# Mutating a nanobody against a bacterial GATA-type domain-containing protein

The starting design was a nanobody of 122 residues, modelled against helices and neighbouring loops of a bacterial GATA-type domain-containing protein.

Target sequence: MGHNDHMEDDGFNDFLQEVLNGESLEKATEGITKLVIDKGVNSLSEKQRYVFKRDVLDVYTIDGCTRCESPVPWSEMYAATDNGGLCNYCWHMSEKIKHE

Starting nanobody: EVQLVESGGGLVQPGGSLRLSCAASGFTSGIIYMSWVRQAPGKGLEWVADIFQDGSPLYYVDSVKGRFTISRDNAKKSLYLQMNSLRAEDTAVYYCARLRITPNGEIYFVHRGQGTLVTVSS

A model of the two together, with the target as the first chain:
Amino acid sequence: MGHNDHMEDDGFNDFLQEVLNGESLEKATEGITKLVIDKGVNSLSEKQRYVFKRDVLDVYTIDGCTRCESPVPWSEMYAATDNGGLCNYCWHMSEKIKHE
Amino acid sequence: EVQLVESGGGLVQPGGSLRLSCAASGFTSGIIYMSWVRQAPGKGLEWVADIFQDGSPLYYVDSVKGRFTISRDNAKKSLYLQMNSLRAEDTAVYYCARLRITPNGEIYFVHRGQGTLVTVSS
């Protein structure tokens, strides 16, 4: 049926909500982000998609952990952009080394 | 390490079609979006199209809108560019890439392939 069904629970909308809750986005960027949560990236105009990529995706996501290169789940993504690009495991290992 | 390998370029007459492919290896589900960029002979890089992880196109440069279609197959870790109604000005080396845009508009390549040449000529 719809192949997107397996992606619905990946946490992307929750991640976007974390960005909305934690950041003071410009009005246009905030509106675009809310529209993505409501209707998906496919609902955006070309200009809105460019803004979303530049001001949301490139600012608040990473493609993989900077230490182990493993994918970072959306549930960890917002924190990862503040901790130097680390997944939860590598962040924990980094903190453990500092305190030993 | 991420490796990107483009293929599908060649010589084609104006009005013709080509389909470019890009196979990604060494990097799995972490690539949030992918791009096609091109470089015409003696020119700088031009950003052609982007696609989000869910298959939604994010961007097309105006000169290719309605003629080119970006797509991806996440299971195959592959990126595609279907190019229809080709024109002489589409002649370029085409690269698949992962790039980032800073808030002030600067573009940086995170990963880029070796490129595949497309020549549109009579």

All structures and effects on binding described here were computed, and none was tested by experiment. Residues are numbered sequentially along each chain, without an antibody numbering scheme.

All three binding loops touched the target. CDR1 reached target Trp74 and the helix carrying Lys53, Leu57 and Asp58. CDR2 lay against target Phe12, Val41 and Leu57, while CDR3 stretched from target Tyr50 to Asp63. Framework Trp47 and Lys65 also made contact. This design was the first reference, the best so far, from which a candidate was made and against which it was judged.

1. The candidate with I32L and D50N was a far poorer predicted binder. In the reference, binder Ile32 rested against target Trp74, and binder Asp50 formed a salt bridge with target Lys53. The candidate could not be placed reliably, so its contacts were unknown. Removing the charge opposite the lysine may have hurt, but that could not be separated from reshaping residue 32.

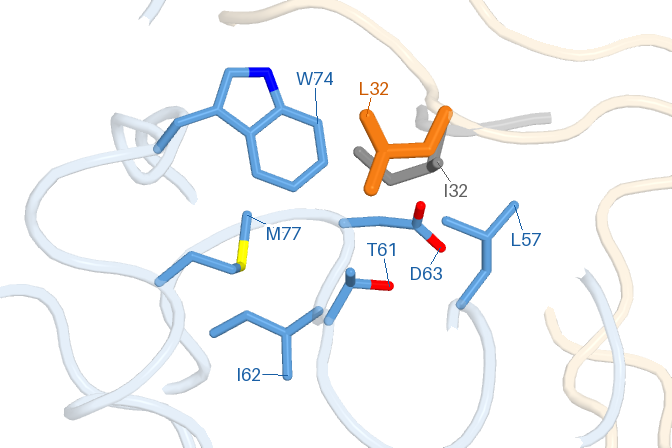
I32L on the earlier pose near target Thr61, Trp74 and Met77, with the old side chain gray, the new one orange and target residues blue. Here and below, any dashes link polar atoms that lie close in one sampled model; some don't hold up in repeat predictions, and the text doesn't count them.

2. Y33P with F52Y came out far behind in the prediction. Binder Tyr33 had touched target Lys53 and Leu57 and hydrogen-bonded to Asp58, while binder Phe52 met target Phe12, Val41 and Leu57. No dependable pose emerged. Proline may have distorted CDR1, or the added hydroxyl at 52 may have suited that nonpolar patch poorly.

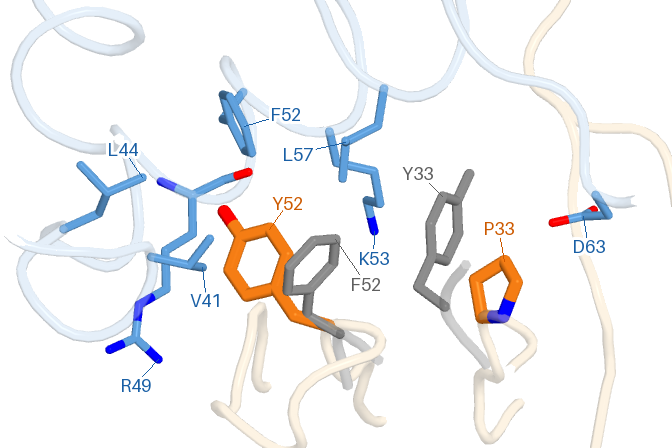
F52Y and Y33P on the earlier pose, with target Val41, Lys53 and Leu57.

3. With S56N and R100Y, predicted binding was greatly reduced. Binder Ser56 had hydrogen-bonded to target Asn42, and binder Arg100 to the backbone of target Asp58 and Thr61. Tyrosine cannot reproduce arginine's array of hydrogen-bond donors, a plausible cost, although the model offered no trustworthy new contacts to check.

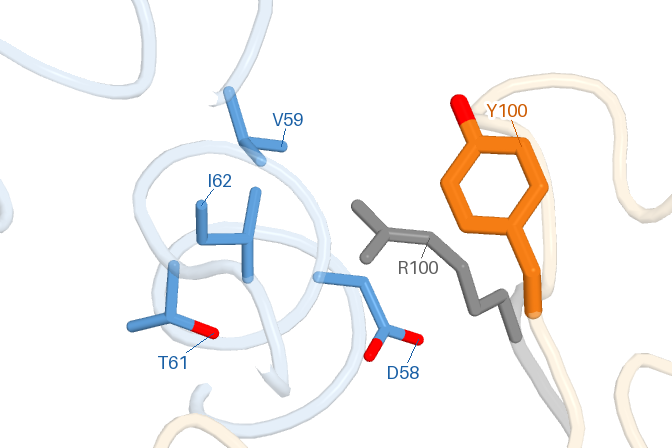
R100Y on the earlier pose, beside target Asp58, Thr61 and Ile62.

4. F52M and L58I together were expected to hurt badly. A flexible chain replaced the binder's flat ring at the nonpolar patch, and isoleucine replaced the leucine lying against target Lys53. The binder's placement became uncertain. Poorer packing without the ring was one possible cause, but neither mutation was tried alone.

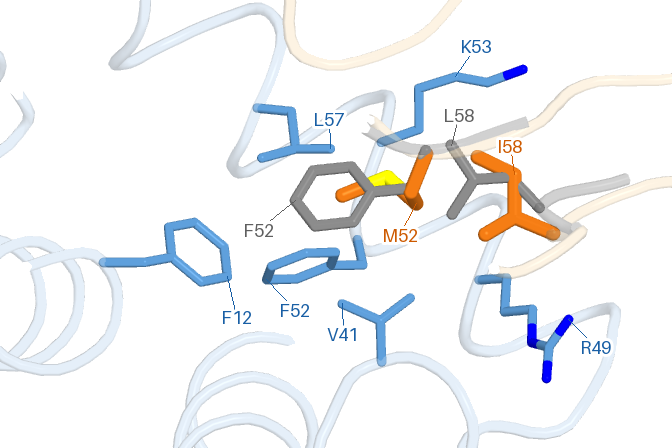
L58I and F52M on the earlier pose, with target Phe12, Val41, Lys53 and Leu57.

5. Y33I with I101R left predicted binding about unchanged, and the reference stayed. In a shifted pose, binder Ile33 kept the contact with target Leu57 but lacked tyrosine's contacts with Lys53 and Asp58. Binder Ile101 had lain against target Tyr50 and Arg54; the arginine instead touched Asp58, close to the like charge of Lys53. Binder Arg100 also lost its hold on target Asp58. The contacts did not readily explain why these losses cost so little.

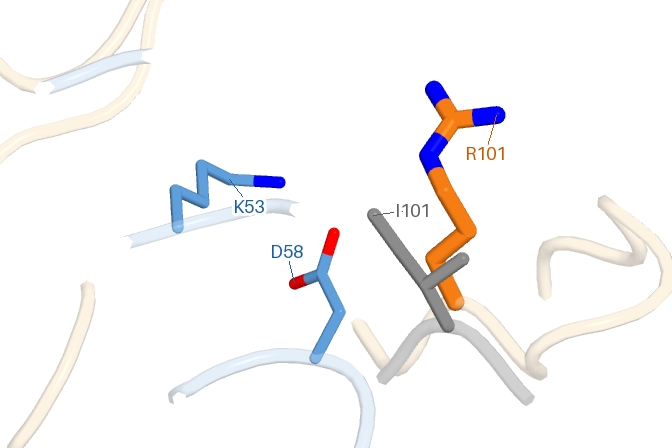
I101R near target Lys53 and Asp58, with the old binder laid onto the new pose.

6. The candidate carrying Y59K and T102R fell far behind in the prediction. Binder Tyr59 had no stable partner, and Thr102 only grazed target Arg54, so lost contacts explained little. No convincing pose was found. Added positive charge near target Lys53 and Arg54 may have been unfavourable.

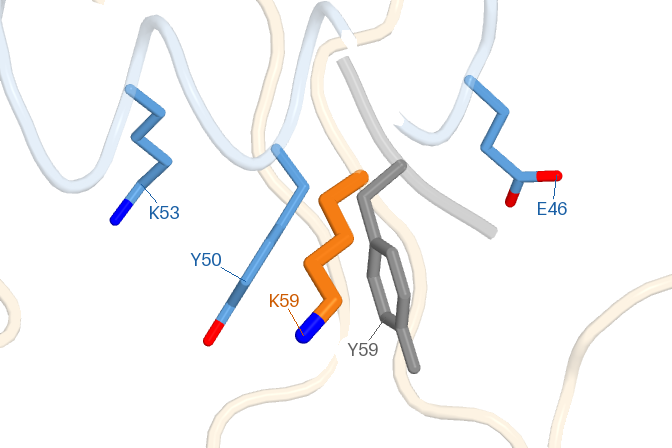
Y59K with target Glu46, Tyr50 and Lys53.

7. L58I, T102V and P103V gave a much poorer predicted binder. Binder Leu58 had contacted target Lys53, whereas Thr102 and Pro103 merely brushed target Arg54. The candidate's pose was unresolved. Because proline restrains a backbone, its removal might have changed the shape of CDR3 even though it hardly touched the target.

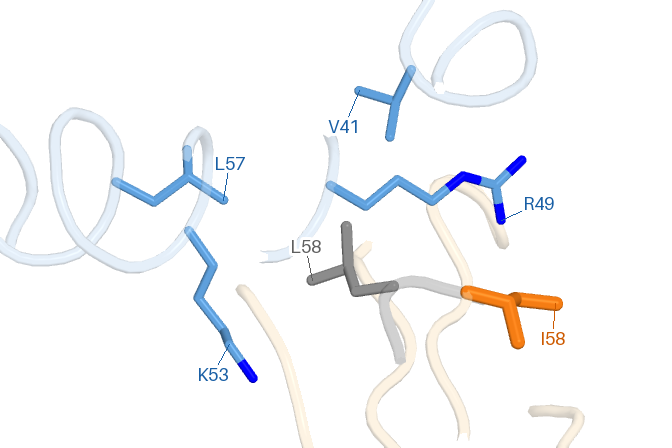
L58I on the earlier pose, near target Val41, Arg49 and Lys53.

8. D54W, Y59E and I101R sharply reduced predicted binding. Binder Asp54 had only skimmed target Val41, and binder Tyr59 had no lasting contact, but Ile101 had rested on target Tyr50 and Arg54. The new contacts could not be established. Since I101R had been tolerated in candidate 5, suspicion fell more on the bulky tryptophan, the new glutamate or the combination.

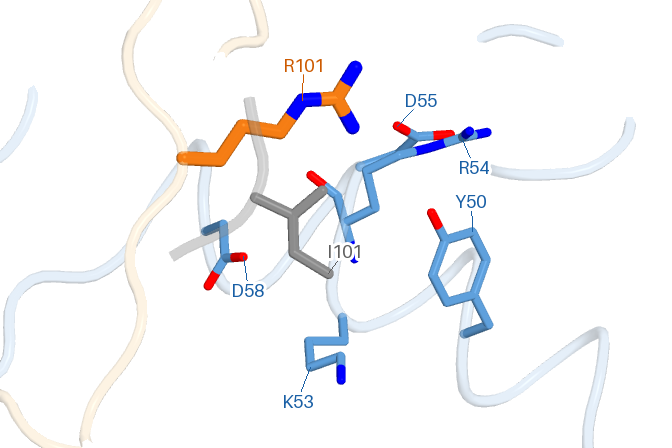
I101R on the earlier pose, with target Tyr50, Lys53, Arg54 and Asp58.

9. I32T with F52Y was expected to hurt severely. Both mutations put hydroxyl groups where the binder had made nonpolar contacts, at target Trp74 and at the Phe12 patch, and the model settled on no clear arrangement. Every replacement of binder Phe52 had now accompanied a large loss, suggesting a preference for phenylalanine without isolating it.

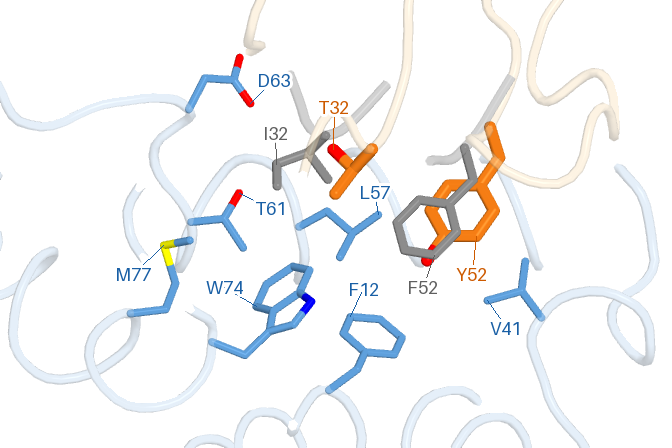
F52Y and I32T with target Phe12, Val41, Leu57 and Trp74.

10. S56H and P57K came out far behind in the prediction. Binder Ser56 had fitted against target Val41 and Asn42, and the backbone of binder Pro57 had hydrogen-bonded to target Arg49. The pair may have disturbed this stretch of CDR2, though without a reliable pose the cause stayed open.

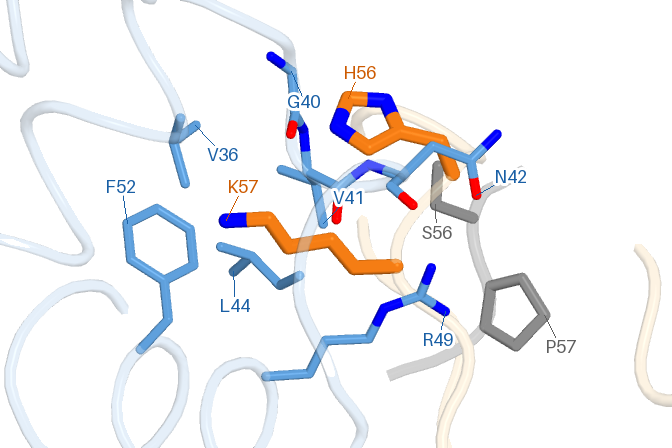
S56H and P57K on the earlier pose, near target Val41, Asn42 and Arg49.

11. With S56V, P57E and L58K, predicted binding dropped steeply. Valine lacked the hydroxyl that binder Ser56 could offer target Asn42, and lysine put a positive charge where binder Leu58 had touched target Lys53. Either might have contributed, but the complex was too uncertain to tell.

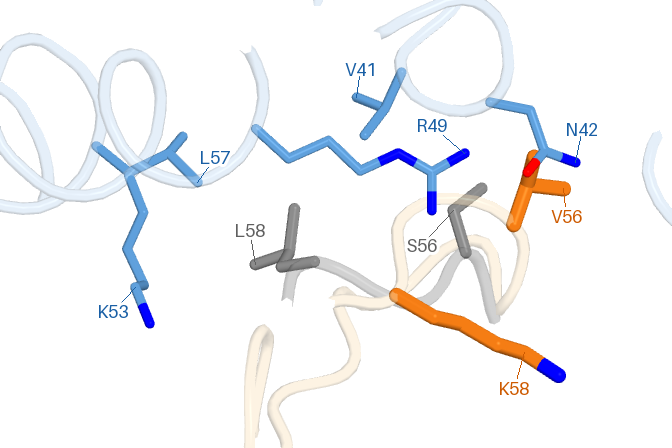
L58K and S56V on the earlier pose, with target Val41, Asn42 and Lys53.

12. P57L, L99I and G105D produced a better predicted binder, which became the reference. Binder Leu57 kept the backbone hydrogen bond to target Arg49. Two binder positions without steady partners now engaged: Ile99 made a backbone hydrogen bond to target Lys53, and Asp105 lay against target Tyr50, hydrogen-bonded to it and formed a salt bridge with Arg54. Binder Ile32 also gained contact with target Thr61. An acid facing this basic stretch was an attractive explanation, although the three mutations shared the credit.

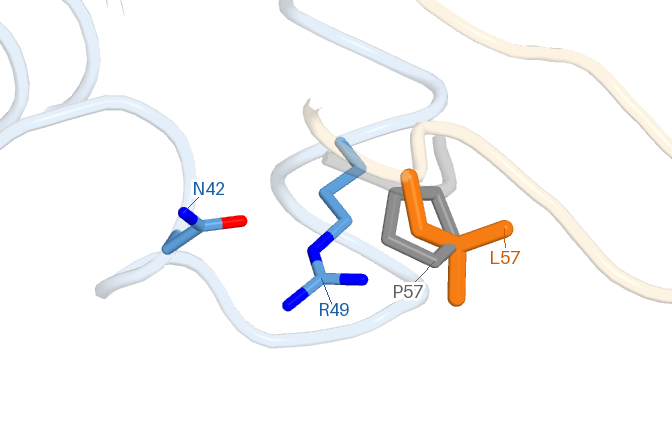
P57L with target Asn42 and Arg49.

13. L57P, D105G and V110T greatly reduced predicted binding against the new reference. Glycine removed the binder's acidic partner for target Tyr50 and Arg54, while binder Val110 had barely reached target Asp63. No credible pose remained. The starting design had found a pose with Pro57 and Gly105, so the two reversions were probably not the whole explanation.

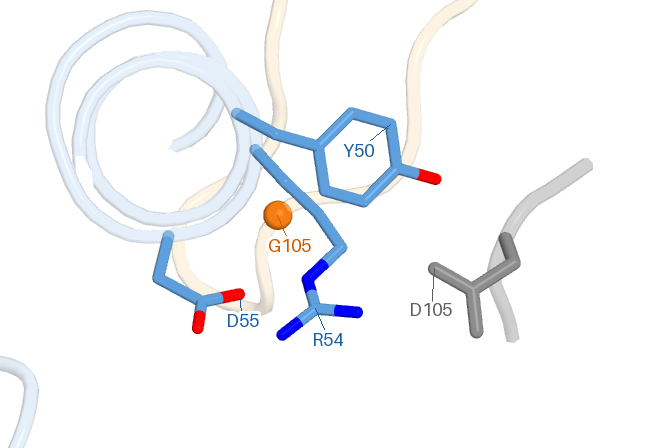
D105G on the earlier pose, beside target Tyr50, Arg54 and Asp55.

14. The candidate with I32M, R100Y and T102S was a poorer predicted binder. As the pose shifted, binder Met32 kept target Trp74, traded Thr61 for Met77 and made a backbone hydrogen bond to Asp63. Binder Tyr100 still touched target Asp58, but lost arginine's hydrogen bonds to the target backbone and its salt bridge with Asp63. Binder Ser102 grazed target Arg54 as threonine had, and binder Phe52 left target Leu57. The losses at 100 and 52 plausibly outweighed the gains at 32.

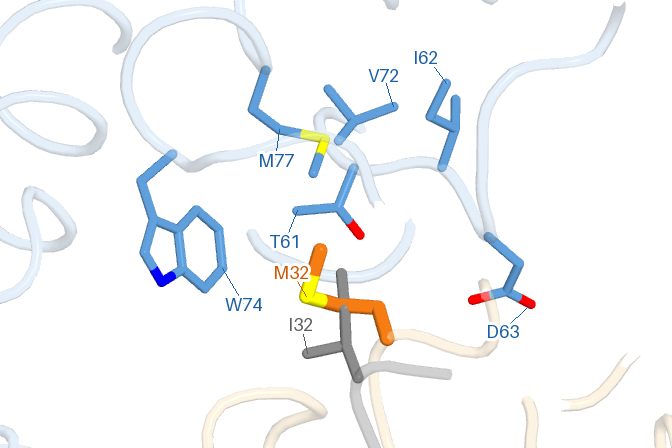
I32M with target Thr61, Asp63, Trp74 and Met77.

15. Q53Y, R98Y and R100H were expected to hurt greatly. Binder Gln53 had only lightly touched target Asp10 and Trp74, but both binder arginines had formed salt bridges with target Asp63. The candidate had no well-defined placement, perhaps because that acidic loop residue had lost its positive partners.

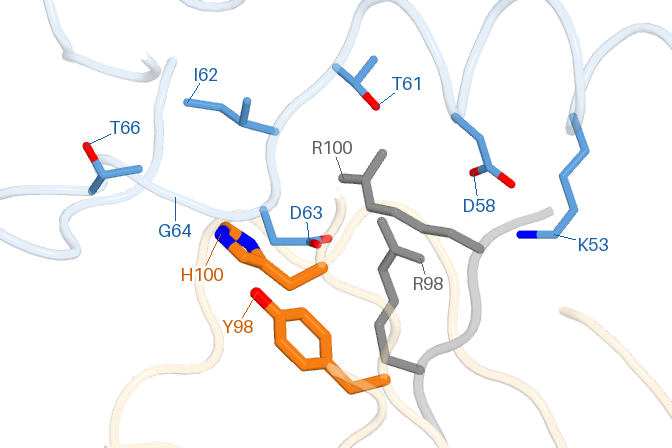
R100H and R98Y on the earlier pose, with target Asp58, Thr61 and Asp63.

16. Y33E with L58I came out ahead in the prediction, and both were carried forward. Binder Tyr33 had hydrogen-bonded to target Lys53 and Asp58; glutamate formed a salt bridge with Lys53, despite lying near the like charge of Asp58. Binder residue 58 was marginal before and after. The pose shifted: binder Asp50 switched its salt bridge from target Lys53 to Arg49, binder Asp54 hydrogen-bonded to target Trp74, and binder Ile32 gained a backbone hydrogen bond to target Asp63. Meanwhile, binder Phe52 left target Phe12, and binder Lys65 lost its bridge to target Glu46. The benefit may have come from this whole rearrangement.

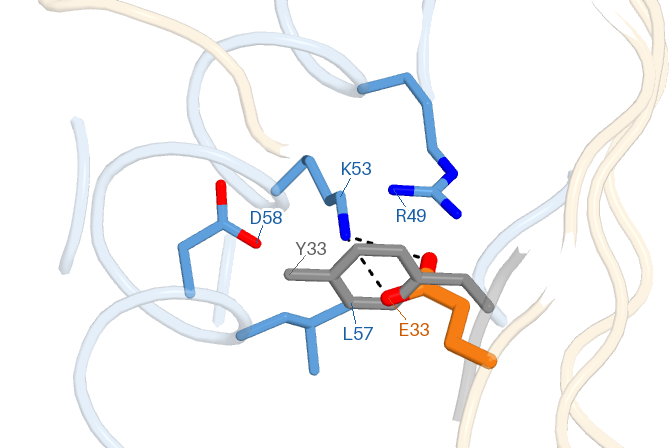
Y33E with target Arg49, Lys53, Leu57 and Asp58.

17. T28Q and D54G finished about level in the prediction and were not kept. Binder residue 28 barely reached target Glu69 in either form. Glycine at 54 gave up the hydrogen bond to target Trp74 but also removed a negative charge near target Asp10, so the two effects may have cancelled.

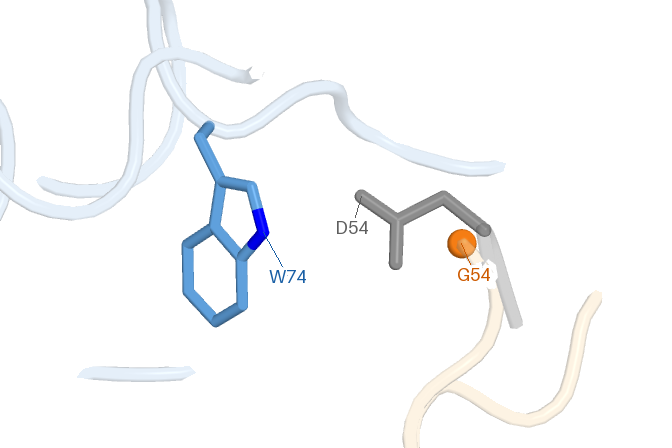
D54G beside target Trp74.

18. With S56K and T102S, predicted binding improved, and this candidate became the reference. Binder Ser56 had by now no steady partner, whereas lysine reached target Asp10 to form a salt bridge. Binder residue 102 still only brushed target Arg54, making the lysine the likelier contributor. Earlier mutations at 56 had involved other side chains, other companions and a pose in which the serine was engaged. Elsewhere, binder Arg100 exchanged its hydrogen bond to the backbone of target Asp58 for a salt bridge, and binder Ile32 and Ile107 gained contacts with target Ile62 and Tyr50, respectively.

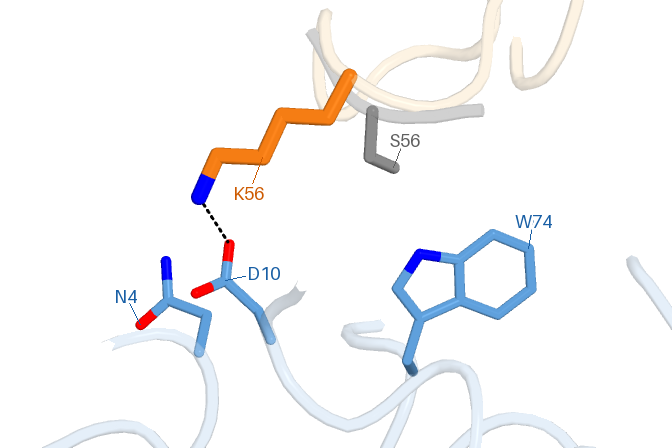
S56K with target Asn4, Asp10 and Trp74.

Candidate 18 was the best design overall, carrying Y33E, S56K, P57L, L58I, L99I, T102S and G105D. It was a far better predicted binder than the start, and its interface was modelled with confidence.

Final nanobody: EVQLVESGGGLVQPGGSLRLSCAASGFTSGIIEMSWVRQAPGKGLEWVADIFQDGKLIYYVDSVKGRFTISRDNAKKSLYLQMNSLRAEDTAVYYCARIRISPNDEIYFVHRGQGTLVTVSS

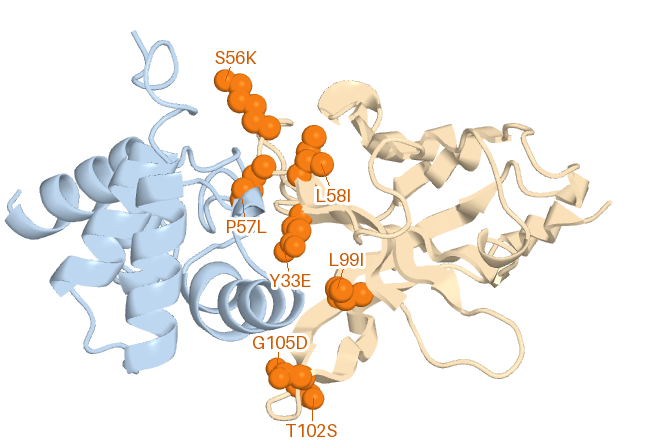
The whole final complex, with the target pale blue, the binder pale orange and side chains that differ from the start as orange spheres.

So what did this target want from a binder? The predictions favoured charges matched to each part of its surface. Acids at binder positions 33 and 105 met target Lys53 and Arg54, while the long, positive side chains of binder Lys56, Arg98 and Arg100 met target Asp10, Asp63 and Asp58, respectively. Around these pairs, the favoured design used nonpolar packing. Binder Trp47, Ile99, Ile101 and Ile107 covered the helix around target Tyr50 and Lys53, and binder Ile32 lay against target Ile62 and Asp63. Binder Phe52 ended against target Leu57 and Trp74, with binder Leu57 covering target Phe12 and Val41.

The predictions disfavoured candidates that replaced the binder's arginines at 98 or 100 with aromatic residues, altered Ile32 or Phe52, neutralised Asp50, removed Asp105 or put proline at 33. Because the mutations always came in groups, each of these preferences remained an inference from combinations, tied to the pose in which they were tried.